# Reshaping a nanobody against a GYD family protein

The target is a GYD family protein from Halodesulfurarchaeum, possibly a single domain of it. The binder is a 120-residue nanobody.

Target sequence: MPTYIRLTNLTADGFAEIEQSASRTEQMKAMAEEMGGEIKDVFLTMGDFDFVTIAEFPNDQMYTQFALRFAEKGVADTETLKAIDEPEYLDLVQNL

Starting nanobody: QVQLQESGGGLVQPGGSLRLSCAASGLTSDFYYMSWYRQAPGKERELVATTQFASGRTQYADSVKGRFTISRDNAKNTVSLQMNSLKPEDTAVYYCNLWYVRSGVIILYWGQGTQVTVSS

In silico complex, binder last:
């Protein structure tokens, strides 16, 4: 399945209810599974983003629906990178 | 165990300024957030400002942008809130908050609160 890297910053609303952050993370994982995807890893990060999330979804359309559904909650702003994982990357360069 | 000590609250006239301070002790993490929240009588607690201590990145509630400034002193594990152009609507108990994540769990600490009153 394609890999998506989510770069996330909490909004003021997200920080206002920070005690719910673990619950929101579990809800995100459940929503991804309902939509055919999986949240592989979640990191609290130092720097320009609060969280980095590694997700897998069957395709861009299903990922996009998940991302829009999660964005409606208004607790976080997210940027997405579609990723090529290392095995696939190495396979690509082997064919040069 | 982390302990938070707030100071700097008080009574001030509209248009005045106050500076709140919060010092953290007993901290075993070097990656955490410190924040100011406030709660007015009969209202829900709301975020005022937050900072990620490692990076210094900040976030403010819309109602205080341009008037309040959060700042940090990494050497002292201290966060301050400079509150300028105070309005009666800023009257609340202000709480210092510190949180970090350990093993996938958010660990939260709250101060006891300091009263800020803006009244003529």

The target's site spans helical residues A12, F15, A16, I18 and E19, strand residues N9, L10, L44 and D50, and the loop from T45 to F49. Numbering is sequential along each chain, rather than following an antibody scheme.

All structures and effects on binding here are computed, not measured in a laboratory. Each round changes the incumbent, the best nanobody so far, and is judged against it.

## Round 1: F31M, I106T, L108K

Together, F31M, I106T and L108K are predicted to destabilize the complex. Beforehand, F31 in CDR1 rests on target L44, T45 and M46, while CDR3 residues I106 and L108 touch target S21 and E19. The variant cannot be placed reliably, so no single change can be blamed. The starting design stays.

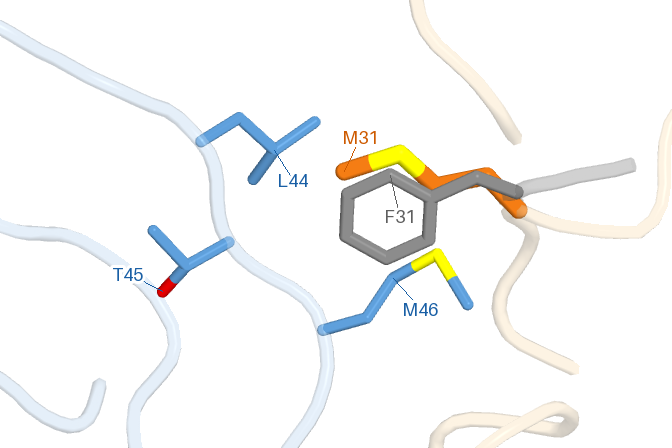
F31M beside target L44, T45 and M46, with the old side chain gray, the new one orange and target residues blue. Here and below, any dashes link polar atoms that lie close in one sampled model; the text goes by what most predictions agree on, which may be fewer bonds.

## Round 2: L108Y

Predicted affinity after L108Y stands about level with the incumbent's. Leucine lies against target E19; tyrosine reaches target I18 too and hydrogen-bonds to both backbones. These additions bring no clear gain, and leucine stays.

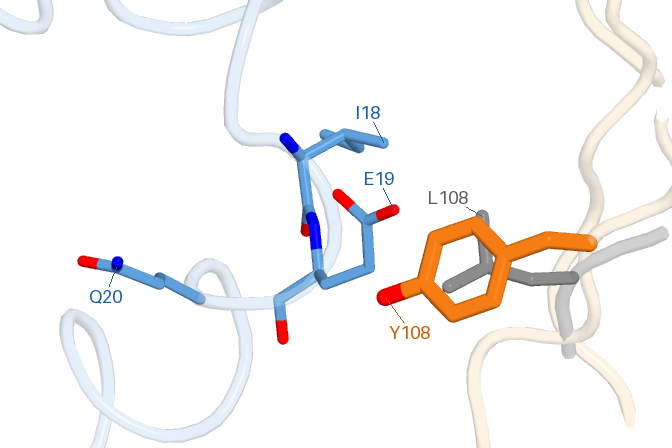
L108Y near target I18, E19 and Q20.

## Round 3: T50V

Modelled binding improves with T50V. Both side chains at this CDR2 position press against target F15, but valine replaces threonine's hydroxyl with a methyl, which probably suits the nonpolar ring better. Although binder W99 loses touch with target L44, V50 is carried forward.

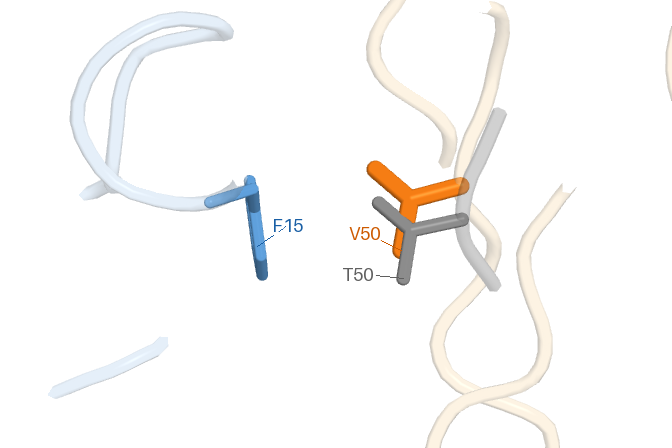
T50V beside target F15.

## Round 4: F31L, S55L, W99G

The variant with F31L, S55L and W99G is predicted to be a far weaker binder. It gives up the F31 ring, the CDR2 serine that hydrogen-bonds to target G47's backbone, and the CDR3 tryptophan covering target F15 and I18. Lost aromatic surface is a plausible cause, but no dependable structure emerges. The incumbent stays.

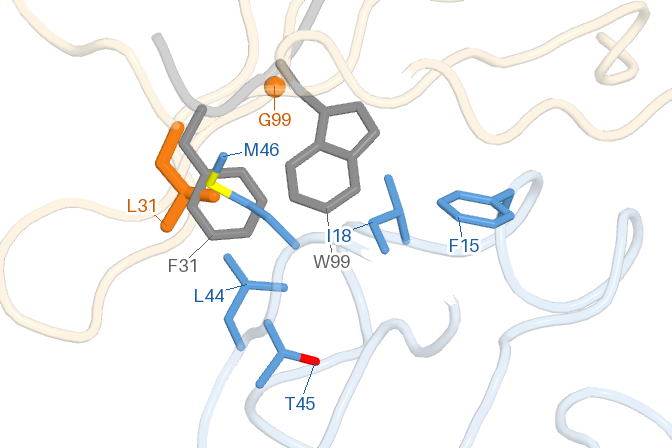
F31L and W99G with target F15, I18, L44, T45 and M46.

## Round 5: Y33N

Y33N sharply destabilizes the modelled complex and is dropped. This CDR1 tyrosine lies against target F15 and D50 and hydrogen-bonds to the latter. Asparagine is probably too short and polar to do both jobs, though its placement is uncertain.

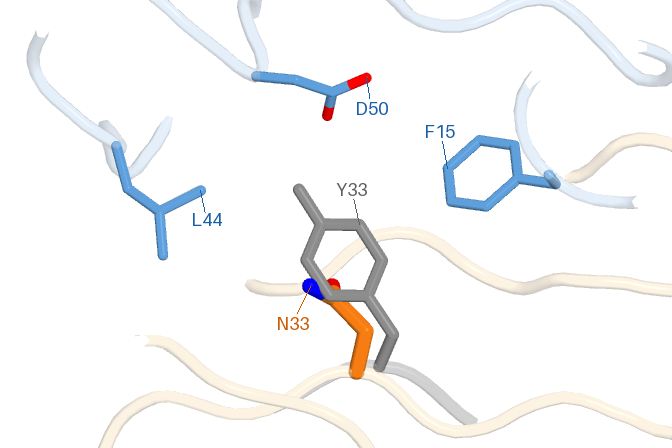
Y33N with target F15, L44 and D50.

## Round 6: F31Y, Q52R, Q59I

Expected affinity after F31Y, Q52R and Q59I falls far below the incumbent's. In CDR2, Q52 hydrogen-bonds to the backbone of target T45 and G47, while Q59 bonds to target L10's backbone and touches F15. Arginine changes reach and charge, isoleucine's side chain cannot hydrogen-bond, and tyrosine adds a hydroxyl. With no trustworthy arrangement, the cause stays open, and the set is discarded.

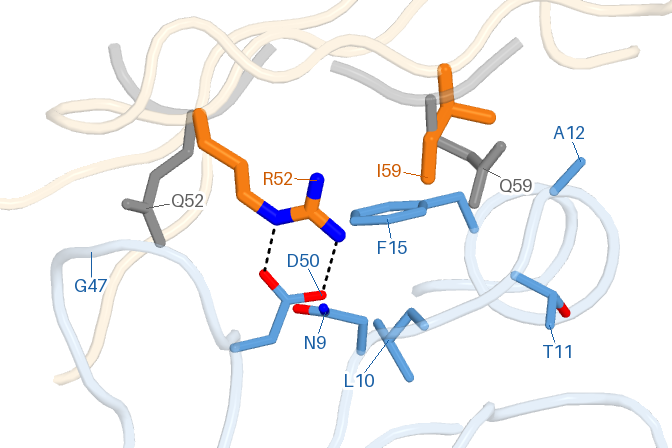
Q52R and Q59I with target N9, L10, T11, A12, F15, G47 and D50.

## Round 7: I106L

Predicted binding improves after I106L. In the incumbent, isoleucine sits against target I18. Leucine keeps that contact, and neighbouring binder W99 regains target L44. The two side chains are isomers, so shape is the likely explanation: leucine branches farther from the backbone and may fit more comfortably. L106 joins the incumbent.

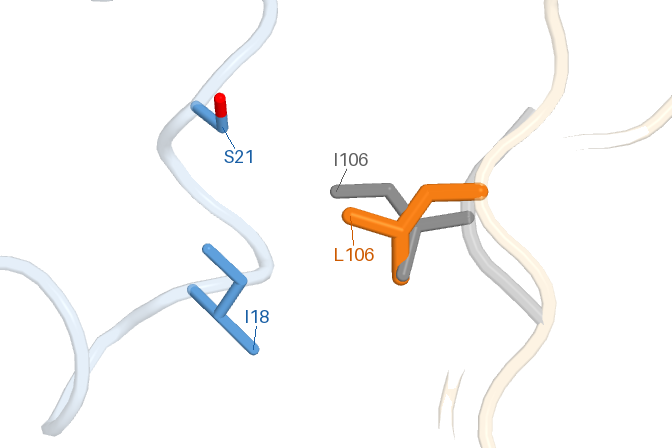
I106L near target I18 and S21.

## Round 8: F31L

The F31L variant is the weaker binder in the prediction. Phenylalanine spans target L44, T45 and M46, whereas leucine misses T45. This stretch seems to reward a broad, flat ring over a smaller hydrophobic group, and F31 stays.

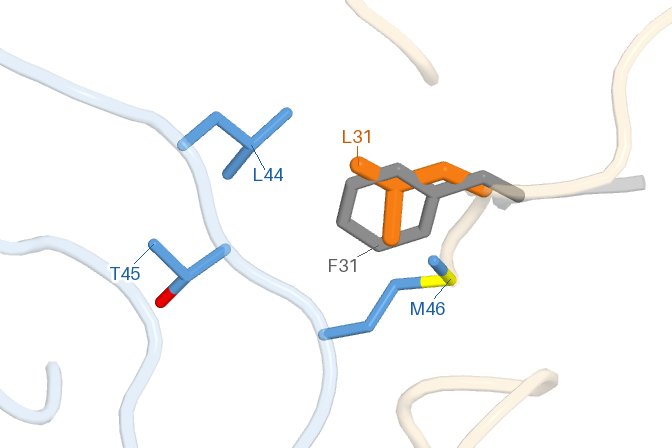
F31L beside target L44, T45 and M46.

## Round 9: S55T, W99I, V101I

S55T, W99I and V101I together destabilize the computed complex. T55 touches target G47 without serine's hydrogen bond. I99 keeps target F15 and I18 but loses L44, which I101 contacts just as valine does. Binder Q52 also loses its bond to target T45, and binder Q59 leaves target F15. The cost cannot be assigned to one change, and none is kept.

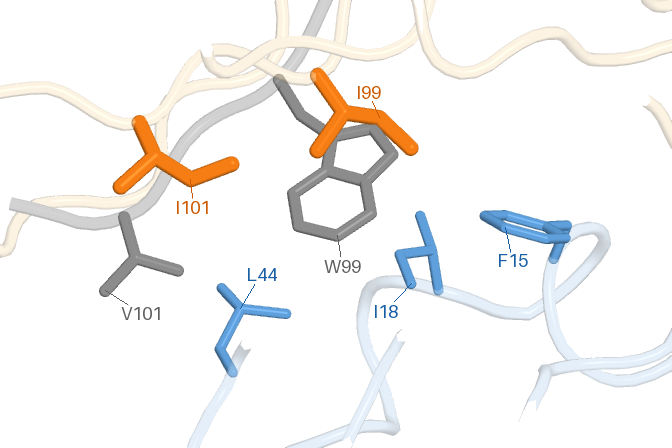
W99I and V101I with target F15, I18 and L44.

## Round 10: S55T

With S55T alone, predicted affinity stands roughly level with the incumbent's. Threonine trades serine's contacts with target G47 for packing against M46, and binder R57 swaps a backbone hydrogen bond from target D48 to F49. This tolerance suggests that the CDR3 changes drove the previous round's loss. The incumbent stays.

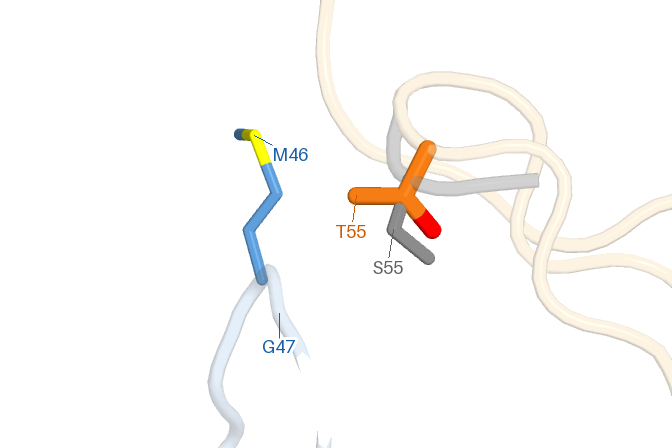
S55T near target M46 and G47.

## Round 11: V50T

Modelled binding deteriorates with V50T, the reverse of round 3. Either residue touches target F15, so the difference probably lies in polarity: burying a hydroxyl against a ring costs favorable interactions with water. Valine stays.

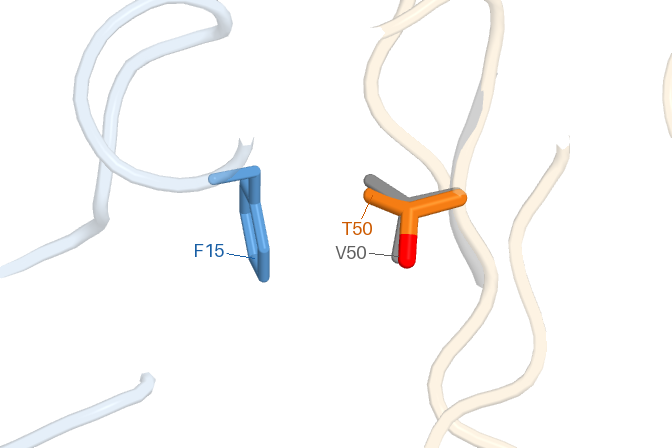
V50T beside target F15.

## Round 12: V50T, L106I, L108F

The V50T, L106I and L108F variant is predicted to bind far more weakly. T50 still meets target F15, but I106 only grazes target I18 and S21, while F108 adds target I18 to the existing E19 contact. Undoing two earlier gains probably explains much of the drop, leaving phenylalanine's own effect unknown. The set is dropped.

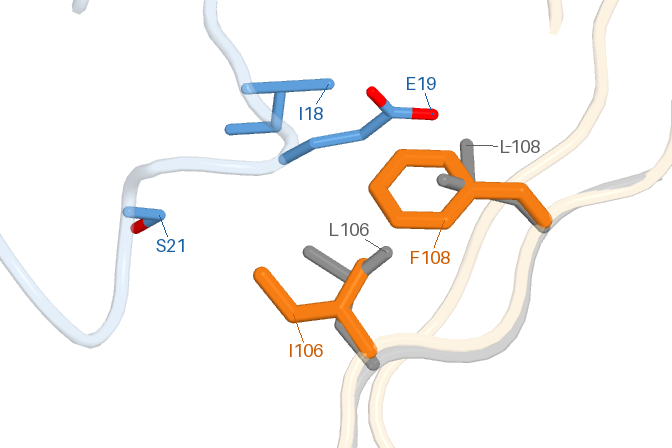
L108F and L106I with target I18, E19 and S21.

## Round 13: L106F

L106F is predicted to destabilize the complex greatly. The ring leaves target I18 for S21, A22 and F51. Binder R57 loses its bond to target D48's backbone, and binder Q59 comes off target F15. Phenylalanine seems too bulky for leucine's place, and its new contacts do not compensate. L106 stays.

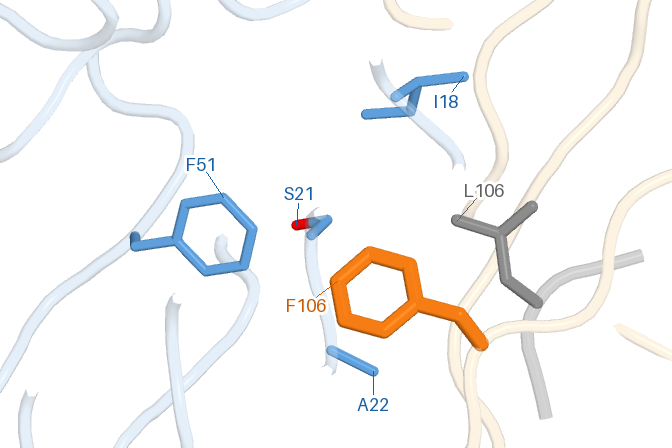
L106F with target I18, S21, A22 and F51.

## Round 14: Q52M

Computed affinity after Q52M stands far below the incumbent's. Methionine keeps the contact with target M46 but lacks the amide that bonds to the backbone of T45 and G47. Binder F31 slips off target L44 and T45, and binder Y33 stops packing against target D50, although binder R57 gains packing with target N9. Glutamine appears to anchor this region, and is retained.

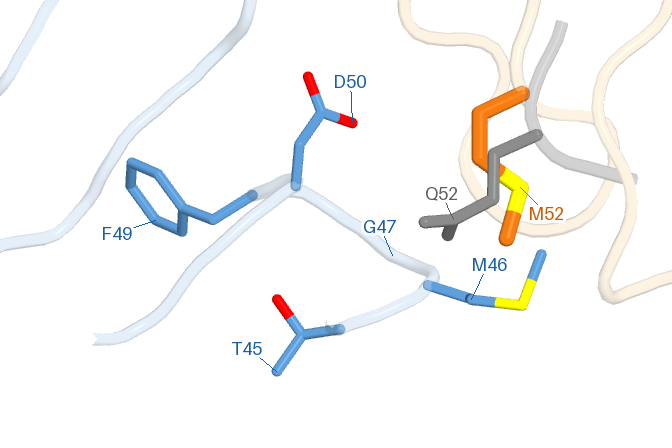
Q52M with target T45, M46, G47, F49 and D50.

## Round 15: S55T, T58A, L108H

Predicted binding improves with S55T, T58A and L108H. Histidine keeps leucine's contact with target E19 and adds a hydrogen bond, a natural pairing with glutamate. T55 touches target G47 without serine's bond, and CDR2 position 58 has no lasting target contact before or after.

Binder R57 gains a bond to target F49's backbone. Meanwhile, framework Y37 lets go of target F15's backbone and A16, and binder Y33 loses packing with target D50. Histidine is a plausible contributor, but it is not tested alone, so the credit belongs to the set. All three changes are carried forward.

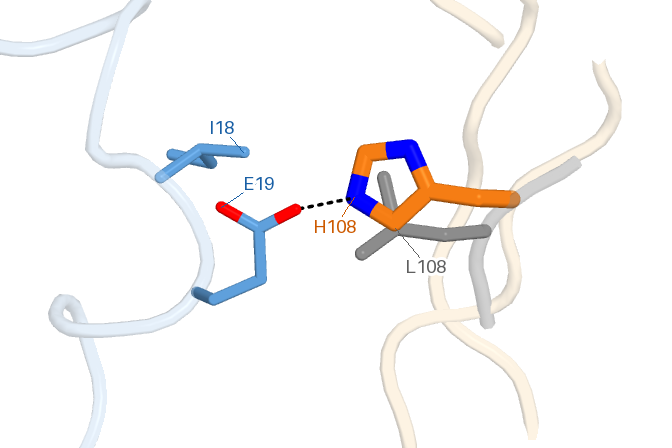
L108H near target I18 and E19.

## Round 16: V50Y, Q52F, L106I

The V50Y, Q52F and L106I variant is expected to be a much weaker binder. Y50 keeps target F15 and adds hydrogen bonds to target D50 and L10's backbone, while I106 still touches target I18. F52 lies against target M46 and G47 without glutamine's bonds. Binder F31 loses target L44, T45 and M46, though binder Y33 picks up M46. The resemblance to round 14 points toward position 52, without isolating it. The incumbent stays.

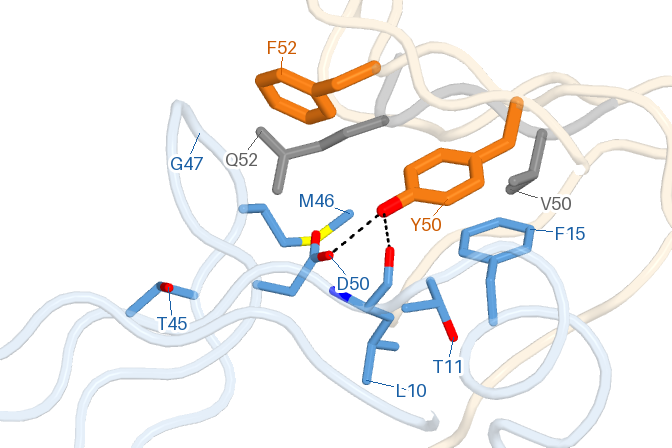
Q52F and V50Y with target L10, T11, F15, T45, M46, G47 and D50.

## Round 17: L106G

L106G destabilizes the predicted complex and is dropped. Glycine has no side chain to cover target I18 and may make CDR3 more flexible. Binder H108 stops packing against target E19, binder Q59 leaves target F15, and binder R57 loses its bond to target F49, suggesting that leucine helps seat the wider interface.

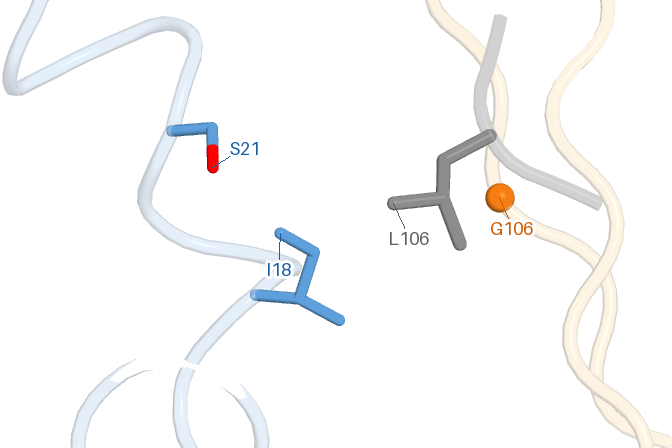
L106G near target I18 and S21.

## What this target wants

The best design comes from round 15 and carries T50V, S55T, T58A, I106L and L108H. It is predicted to bind far better than the start, with a confidently modelled interface.

Final nanobody: QVQLQESGGGLVQPGGSLRLSCAASGLTSDFYYMSWYRQAPGKERELVAVTQFATGRAQYADSVKGRFTISRDNAKNTVSLQMNSLKPEDTAVYYCNLWYVRSGVLIHYWGQGTQVTVSS

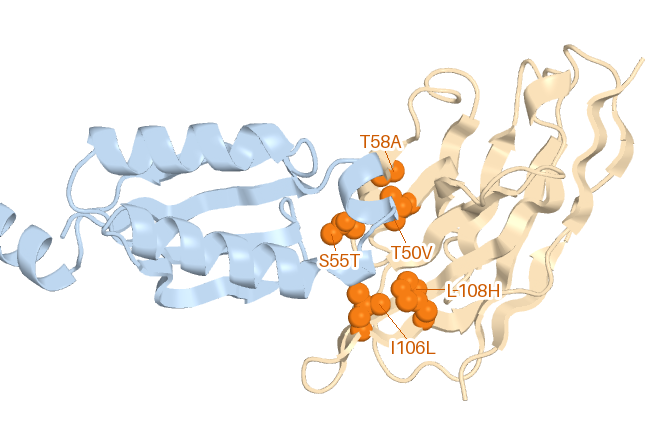
The final complex, with the target pale blue, the binder pale orange and side chains that differ from the start as orange spheres.

The predictions favor largely nonpolar cover for the target's helical face. Binder Y33, L47, V50, Q59 and W99 surround target F15, with valine preferred to threonine at 50. Target I18 meets binder W99 and L106, where leucine outperforms isoleucine, phenylalanine and glycine. Binder F31 and V101 cover target L44, and the ring at 31 does better than leucine.

Polar partners matter elsewhere. Binder Q52 bonds to the target loop's backbone, and Y33 to target D50. Binder R57, never varied, forms a salt bridge with target D50 and bonds to N9 and the loop. Binder position 55 accepts serine or threonine, while 108 tolerates tyrosine and, in the best design, offers histidine to target E19.

The predictions argue against shrinking the aromatics at binder positions 31 and 33, removing the amide at 52, or overfilling or emptying 106. They favor preserving this fit over simply adding contacts.